# Tuning a minibinder against a DUF6894 protein

The target is a DUF6894 domain-containing protein from Hyphomicrobiales.

Target sequence: MPRYFLHIRDRDGFTEDAEGAEFEGLAQAVAAAIVGARDILAEQIEEGRPLDGDRIEICDEGGALVETVRFADIVEIKPSFRRY

Starting binder: EEESELERLIRERLIARLEELLKRAKEAGDEDLIEVVEEILWYLRQGDDVEEAIKRIKREYRHNPKFRFGVFKIVVAYVVEKARVEAEEEEE

A model of the two together, with the target as the first chain:
């Protein structure tokens, strides 16, 4: 199973994922990162912190950046139906 | 408390995944990650409900940037193993 490293970049700097994790593929790593990022985002909202370019940088074992999950992109604004 | 076989399988797989994570964290000297992972493993090995164990960890370390990454890694591990177990059930 491929290993990906889910680094976090935010206003506090860069948090290296030294261990990485095994996933069935990049799509699974991205899906899991999105769910984890939503928890961090919820905390930032409670703290009154802005969405300030925070992101997860997904790297492979060779250190190549293969995907970026931006916190701003995972904020799903449901259609106007949410305001019923 | 009554627990489904699905929930028991998720706990067993999550424990195994977190034990591998703990091994790697020790090899890397990632002490903050070690602390969070060891604590949730204590809850899970006692047979605690997985969702409640994760909620407890989130509450305990809430708003503490020192442990935010460790909590993130635990959530990622849970998401992966839950999805795998659920996908296996749906294929039958």
């Amino acid at each position: 199973m491929p290993r990906y490293f889910l680094h976090i970049r935010d206003r506090d700097g860069f948090t290296e994922d030294a261990e990485g994790a095994e996933f069935e593929g990049l799509a699974q790593a991205v899906a899991a990162a999105i769910v984890g990022a939503r928890d961090i985002l919820a905390e930032q909202i409670e703290e009154g912190r802005p969405l300030d370019g925070d992101r997860i940088e997904i790297c492979d074992e060779g250190g190549a950046l293969v995907e970026t999950v931006r916190f701003a992109d995972i904020v799903e604004i449901k259609p106007s139906f949410r305001r019923y | 408390e009554e627990e489904s076989e699905l929930e028991r399988l998720i706990r067993e797989r999550l424990i195994a995944r977190l034990e591998e994570l703990l091994k790697r964290a020790k090899e890397a000297g990632d002490e903050d990650l070690i602390e969070v992972v060891e604590e949730i493993l204590w809850y899970l090995r006692q047979g605690d409900d997985v969702e409640e164990a994760i909620k407890r960890i989130k509450r305990e370390y809430r708003h503490n940037p020192k442990f935010r990454f460790g909590v993130f890694k635990i959530v990622v591990a849970y998401v992966v193993e839950k999805a795998r177990v659920e996908a296996e059930e749906e294929e039958e």

Every structure described here, and every gain, loss or lack of change in binding, is computed rather than measured.

## Helix 3 and its loop

What happens when the binder carries p.Lys58Leu + p.Arg62Asn?

Prediction: Binding weakens, so the starting binder remains the working design, the base for the next candidate. Lys58 in helix 3 and Arg62 in the following loop form salt bridges with target Asp39 and Glu46, respectively. Leucine only rests against Asp39, and asparagine hydrogen-bonds to that residue's backbone. Neutral side chains may suit this acidic patch less well.

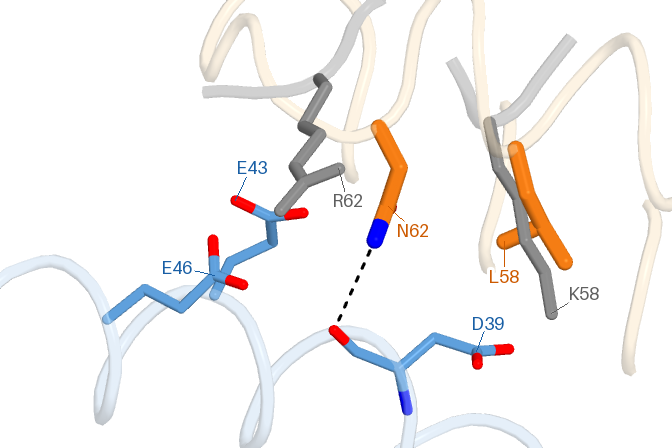
Binder p.Lys58Leu + p.Arg62Asn beside target Asp39, Glu43 and Glu46, with old side chains gray, new ones orange and target residues blue. Here and below, any dashes link polar atoms that lie close in one sampled model; only those that persist from model to model count as bonds in the text.

## Helix 4 and the flanking helices 1 and 2

How does p.Phe72Leu + p.Val76Phe fare in helix 4?

Prediction: The pair is expected to weaken binding sharply. Phe72 lies among target Leu6, Ile8, Gly36, Ile40 and Ile56, of which leucine keeps only Ile8 and Ile40. Binder position 76 gives up target Leu6, Phe23 and Ala32 for Ile56. Moving the ring one turn along the helix apparently spoils the hydrophobic fit.

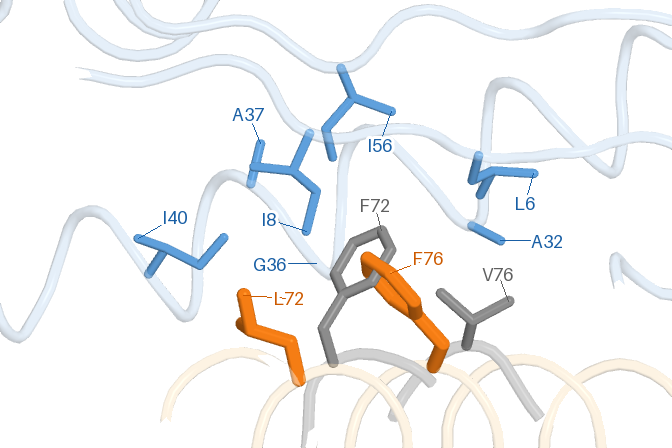
Binder p.Phe72Leu + p.Val76Phe among target Leu6, Ile8, Ala32, Ile40 and Ile56.

What about p.Leu21Ser + p.Ala28Arg in helix 1?

Prediction: Binding stays about the same, and neither mutation is kept. Ser21 hydrogen-bonds to target Glu19, where leucine packed. Ala28 hardly reaches the target, whereas arginine meets its Ala18 and forms a salt bridge with Glu19. These polar gains may only repay the cost of displacing water.

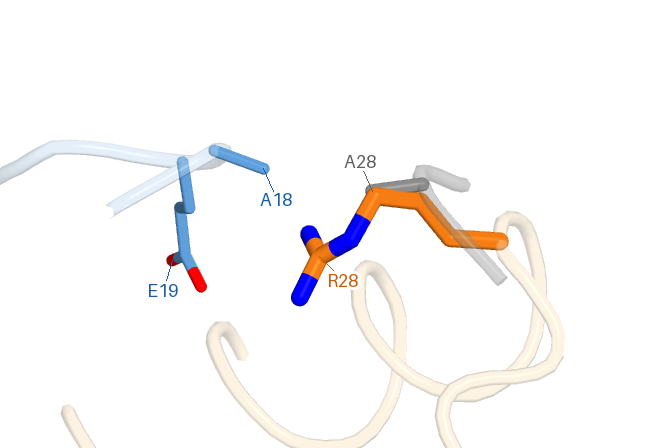
Binder p.Ala28Arg next to target Ala18 and Glu19.

Does p.Arg24Leu + p.Phe72Trp make a difference?

Prediction: Binding is far weaker. Arg24 in helix 1 normally lies against target Arg3 and Glu19, but this candidate cannot be placed reliably, so its contacts are unknown. Tryptophan may be too bulky for the pocket that holds binder Phe72.

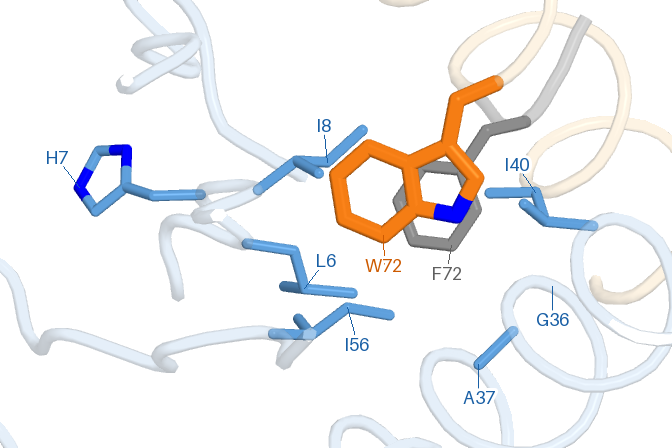
Binder p.Phe72Trp with target Leu6, Ile8, Gly36, Ile40 and Ile56.

What follows from two alanines, p.Leu21Ala + p.Phe72Ala?

Prediction: They weaken binding greatly, and no dependable bound arrangement emerges. The mutations trim away the leucine beside target Glu19 and the ring between target Leu6 and Ile40. A methyl group would probably leave that pocket largely empty.

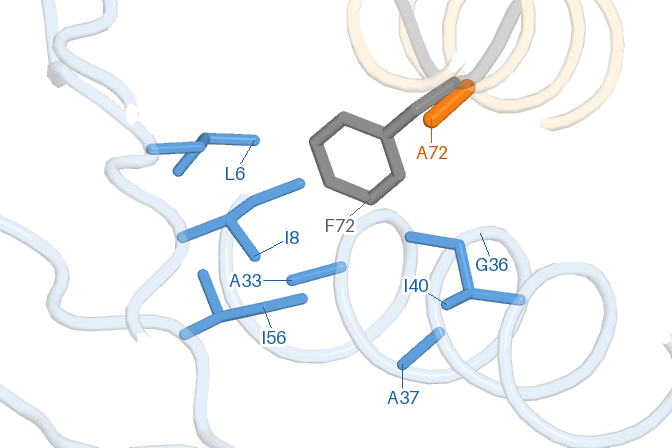
Binder p.Phe72Ala, laid onto the earlier design's pose, near target Leu6, Ile8, Ile40 and Ile56.

Where does p.Ala25Asn + p.Val80Ala lead?

Prediction: Binding is essentially unchanged, and the working design stands. In helix 1, Asn25 replaces alanine's packing against target Glu19 with a hydrogen bond. In helix 4, Ala80 keeps valine's contact with target Phe23 but loses Gln28, suggesting that a small side chain can suffice here.

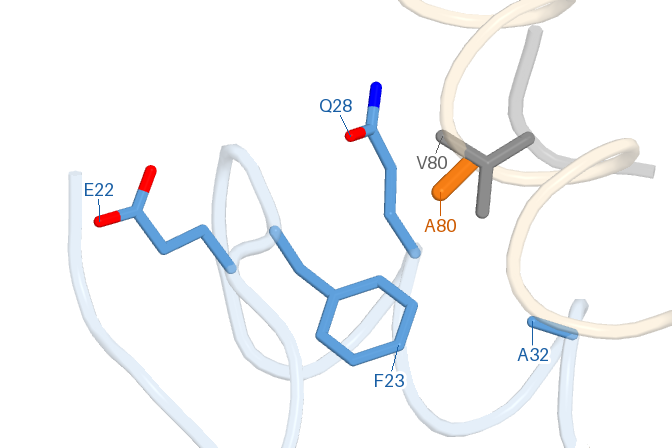
Binder p.Val80Ala facing target Phe23, Gln28 and Ala32.

How do two aromatics, p.Arg24Phe + p.Leu33Tyr, compare?

Prediction: Binding holds roughly level, and the pair is set aside. Phe24 removes a positive charge near target Arg3 and lies against Ala18 and Glu19. In binder helix 2, Tyr33 keeps leucine's contact with target Glu19 and adds a hydrogen bond. Binder Arg17, however, loses its hydrogen bond to the target's Glu22 backbone, perhaps offsetting any gain.

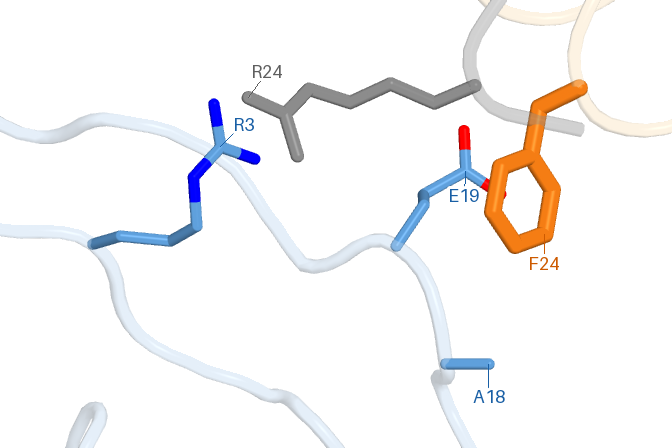
Binder p.Arg24Phe alongside target Arg3, Ala18 and Glu19.

And two aromatics in helix 4, p.Val76Trp + p.Val80Tyr?

Prediction: This pair weakens binding severely, leaving the binder's placement uncertain. Both valines sit against target Phe23, with Ala32 and Gln28 on either side. That surface probably lies too close to the helix to admit large rings.

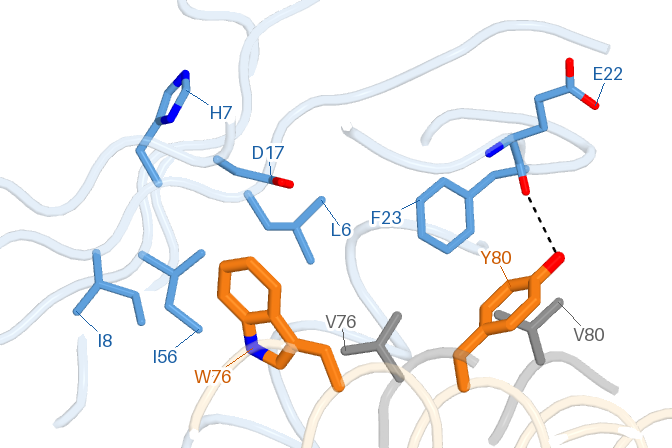
Binder p.Val76Trp + p.Val80Tyr with target Leu6, Ile8, Glu22 and Phe23.

## Polar contacts around the hydrophobic center

What does p.Lys73Ile + p.Val75Gln do in helix 4?

Prediction: Binding drops steeply. Lys73 forms a salt bridge with target Asp17 and a hydrogen bond to the Gly20 backbone. Isoleucine can make neither and only grazes Asp17. Binder Gln75 meets target Val35 more fully than valine does, but seemingly cannot make up the difference.

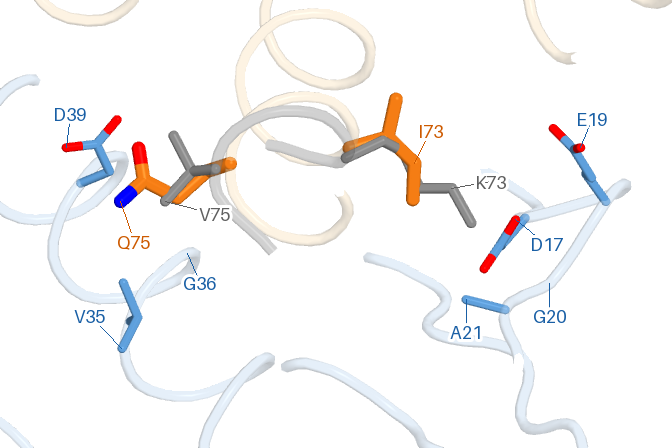
Binder p.Lys73Ile + p.Val75Gln near target Asp17, Gly20, Val35 and Asp39.

What is the effect of p.Lys58Glu + p.Phe69Glu?

Prediction: Much weaker binding results, with no trustworthy model of the complex. Lys58 normally pairs with target Asp39, while Phe69 in binder helix 4 covers target Ile8, Thr15 and Asp17. Each glutamate would face an aspartate, making repulsion a plausible cause.

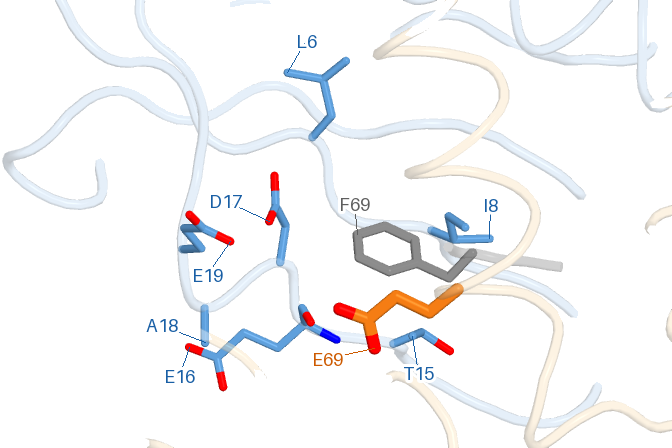
Binder p.Phe69Glu beside target Ile8, Thr15 and Asp17.

How does the binder respond to p.Arg24Gln + p.Leu33His?

Prediction: It binds far more weakly. Gln24 keeps target Glu19 but leaves Arg3, and binder His33 trades packing against that glutamate for a hydrogen bond. Binder Arg17 and Arg84 also lose polar links to target Glu22 and Glu24. These shifts do not clearly explain so large a drop.

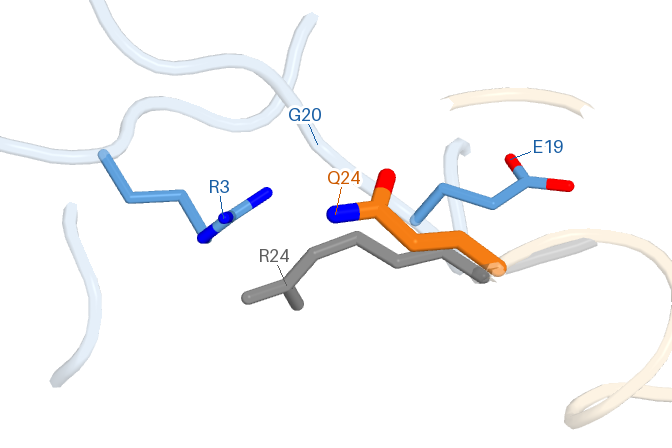
Binder p.Arg24Gln with target Arg3, Glu19 and Gly20.

What if two earlier mutations meet, as p.Leu21Ser + p.Val76Phe?

Prediction: Together they weaken binding drastically, and the bound position is unresolved. The serine, facing target Glu19, is tolerated in its earlier pairing. Suspicion therefore falls on the phenylalanine, which may crowd valine's site against target Leu6, Phe23 and Ala32.

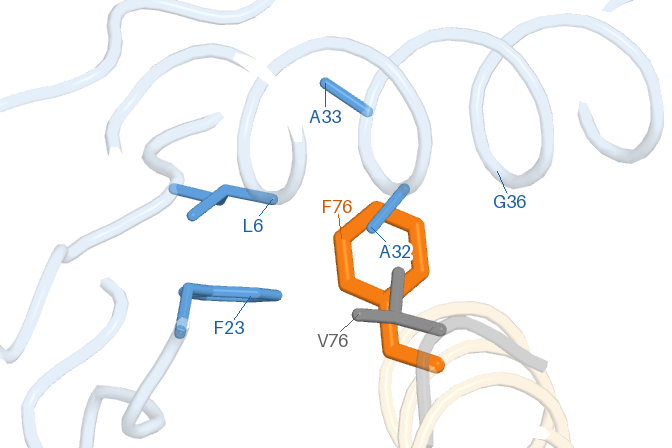
Binder p.Val76Phe among target Leu6, Phe23 and Ala32.

What comes of p.Lys73Arg + p.Val76Ile?

Prediction: The pair weakens binding by a wide margin. Arg73 retains lysine's salt bridge to target Asp17 and hydrogen bond to Gly20, adding a bridge to Glu19. Binder Ile76 touches the same residues as valine. Although binder Arg17 loses its hydrogen bond, the contacts leave this result largely unexplained.

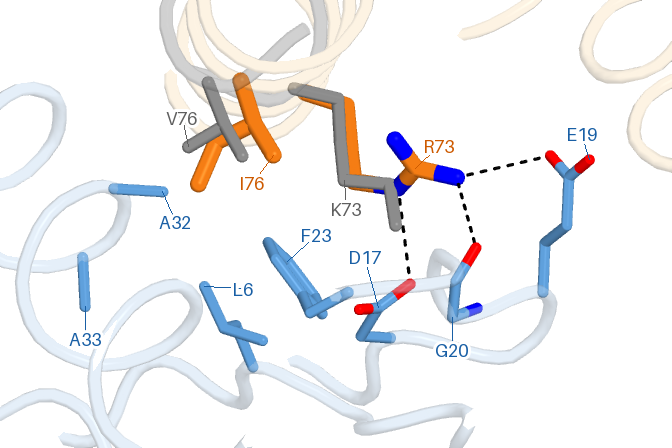
Binder p.Lys73Arg + p.Val76Ile facing target Leu6, Asp17, Glu19, Gly20 and Phe23.

How about p.Leu33Trp + p.Arg62Tyr?

Prediction: This candidate is expected to weaken binding. Trp33 rests on target Glu19 as leucine does. Binder Tyr62 exchanges arginine's salt bridge with target Glu46 for packing against Asp39 and Ile40, and binder His63 loses a hydrogen bond to target Glu47. A ring may disturb this polar loop.

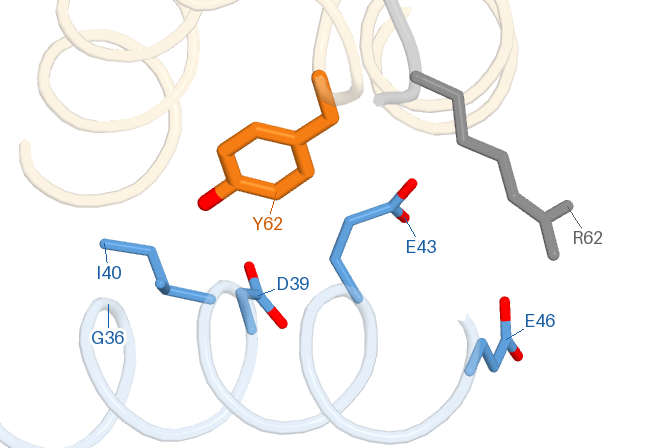
Binder p.Arg62Tyr near target Asp39, Ile40 and Glu46.

## Along helix 4 and its neighbors

What changes with p.Phe69Met + p.Val75Thr?

Prediction: The pair strengthens binding, and both mutations enter the working design. Flexible Met69 keeps the ring's contacts with target Ile8, Thr15 and Asp17 and also reaches His7. Binder Val75 only skims the target, whereas similarly sized threonine hydrogen-bonds to its Asp39. Binder Lys73 also gains a salt bridge to target Glu19 while losing its bond to Gly20. Either mutation, or both, could supply the benefit.

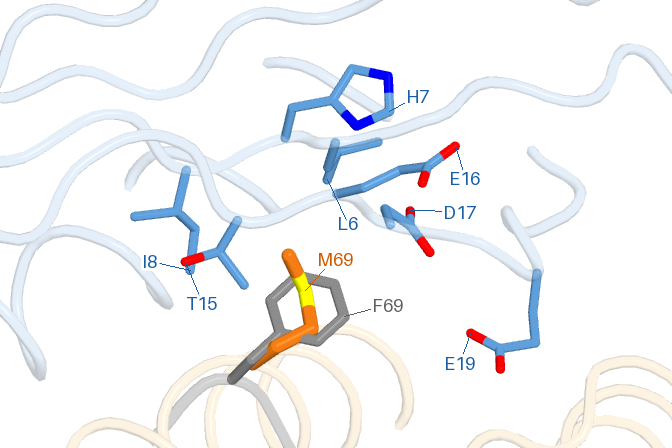
Binder p.Phe69Met against target His7, Ile8, Thr15 and Asp17.

On this background, what does p.Arg62Gln + p.Arg84Tyr do?

Prediction: Binding scarcely moves, so neither is retained. Gln62 gives up the salt bridge to target Glu46 and only brushes Asp39 and Glu43, suggesting that this bridge is dispensable here. Binder position 84, late in helix 4, makes little contact as either residue.

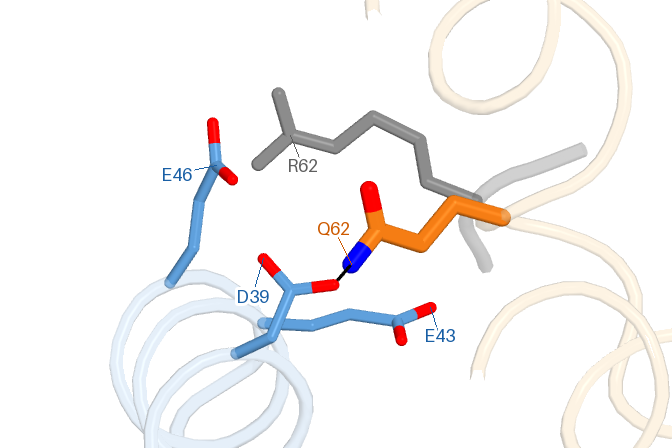
Binder p.Arg62Gln beside target Asp39, Glu43 and Glu46.

How does p.Arg24His + p.Phe72Ile turn out?

Prediction: Binding weakens substantially. His24 stays against target Arg3 and Glu19, adding a hydrogen bond to Arg3. Binder Ile72, however, retains only target Ile40 from the ring's pocket. Hydrophobicity without the matching shape appears insufficient.

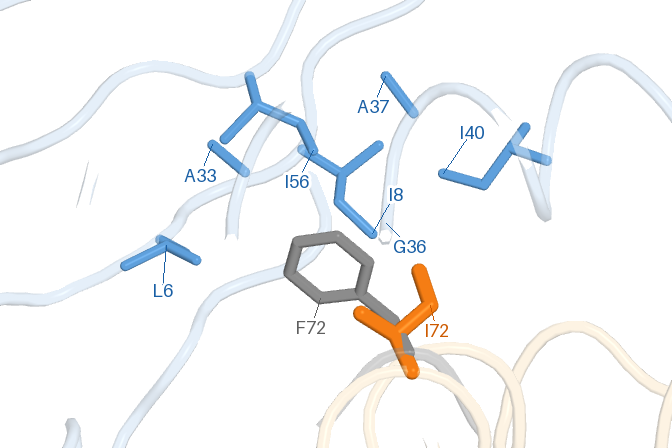
Binder p.Phe72Ile among target Leu6, Ile8, Ile40 and Ile56.

What happens with p.Arg24Asn + p.Val80Trp?

Prediction: A large loss of binding follows. Asn24 keeps target Glu19 but not Arg3, while binder Trp80 leaves target Phe23 to lie across Gln28, Ala31 and Ala32. Binder Arg17, Leu21 and Ala25 all lose contacts, hinting that helix 1 is displaced.

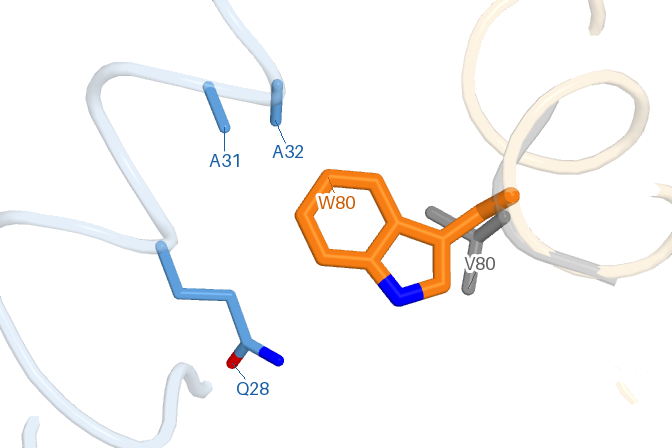
Binder p.Val80Trp near target Gln28, Ala31 and Ala32, with the old binder laid onto the new pose.

What is the result of p.Leu33Val + p.Arg68Lys?

Prediction: These mutations strengthen binding, and both are carried forward. The shorter Val33 largely withdraws from target Glu19. Early in binder helix 4, Lys68 preserves arginine's salt bridges to target Asp10 and Asp12 and its packing against Ile40, and adds Ile8. It also no longer sits close to target Arg49. Reduced repulsion may help, though the two mutations' effects cannot be separated.

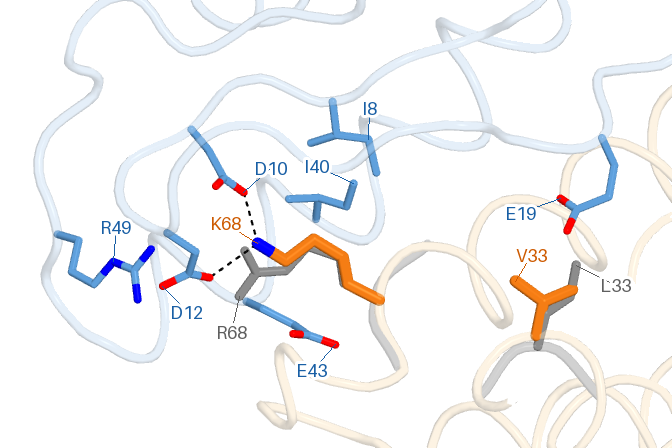
Binder p.Leu33Val + p.Arg68Lys with target Ile8, Asp10, Asp12, Glu19, Ile40 and Arg49.

## The whole interface

The best design overall carries p.Leu33Val + p.Arg68Lys + p.Phe69Met + p.Val75Thr. It is predicted to bind far more strongly than the starting binder, with a confidently modelled interface.

Final sequence: EEESELERLIRERLIARLEELLKRAKEAGDEDVIEVVEEILWYLRQGDDVEEAIKRIKREYRHNPKFKMGVFKITVAYVVEKARVEAEEEEE

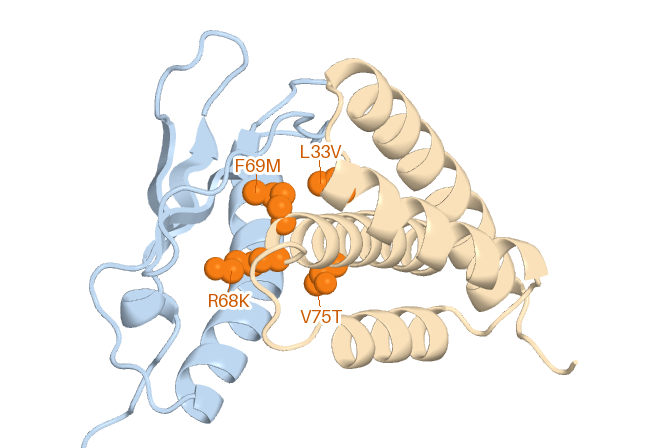
The final complex, with the target pale blue, the binder pale orange and side chains that differ from the start as orange spheres.

The predictions favor a binder whose helix 4 fits closely against the target's hydrophobic patch: Phe72 among target Leu6, Ile8, Gly36 and Ile56, and compact valines at binder positions 76, 79 and 80 across target Phe23, Ala32 and Val35. Alanine also appears tolerable at 80.

Around that center, they favor positive side chains facing acids: binder Lys58 at target Asp39, binder Lys68 at target Asp10 and Asp12, and binder Lys73 at target Asp17 and Glu19. Within the binder, flexible, nonpolar Met69 is favored together with small, polar Thr75, and Val33 together with Lys68. Extra hydrogen bonds from helices 1 and 2 to target Glu19 bring no predicted gain.

Because the mutations come in pairs, individual blame is inferred. Still, the predictions argue against replacing binder Phe72 or Lys73, enlarging Val76, putting large rings at position 80, or pointing glutamates toward the target's aspartates.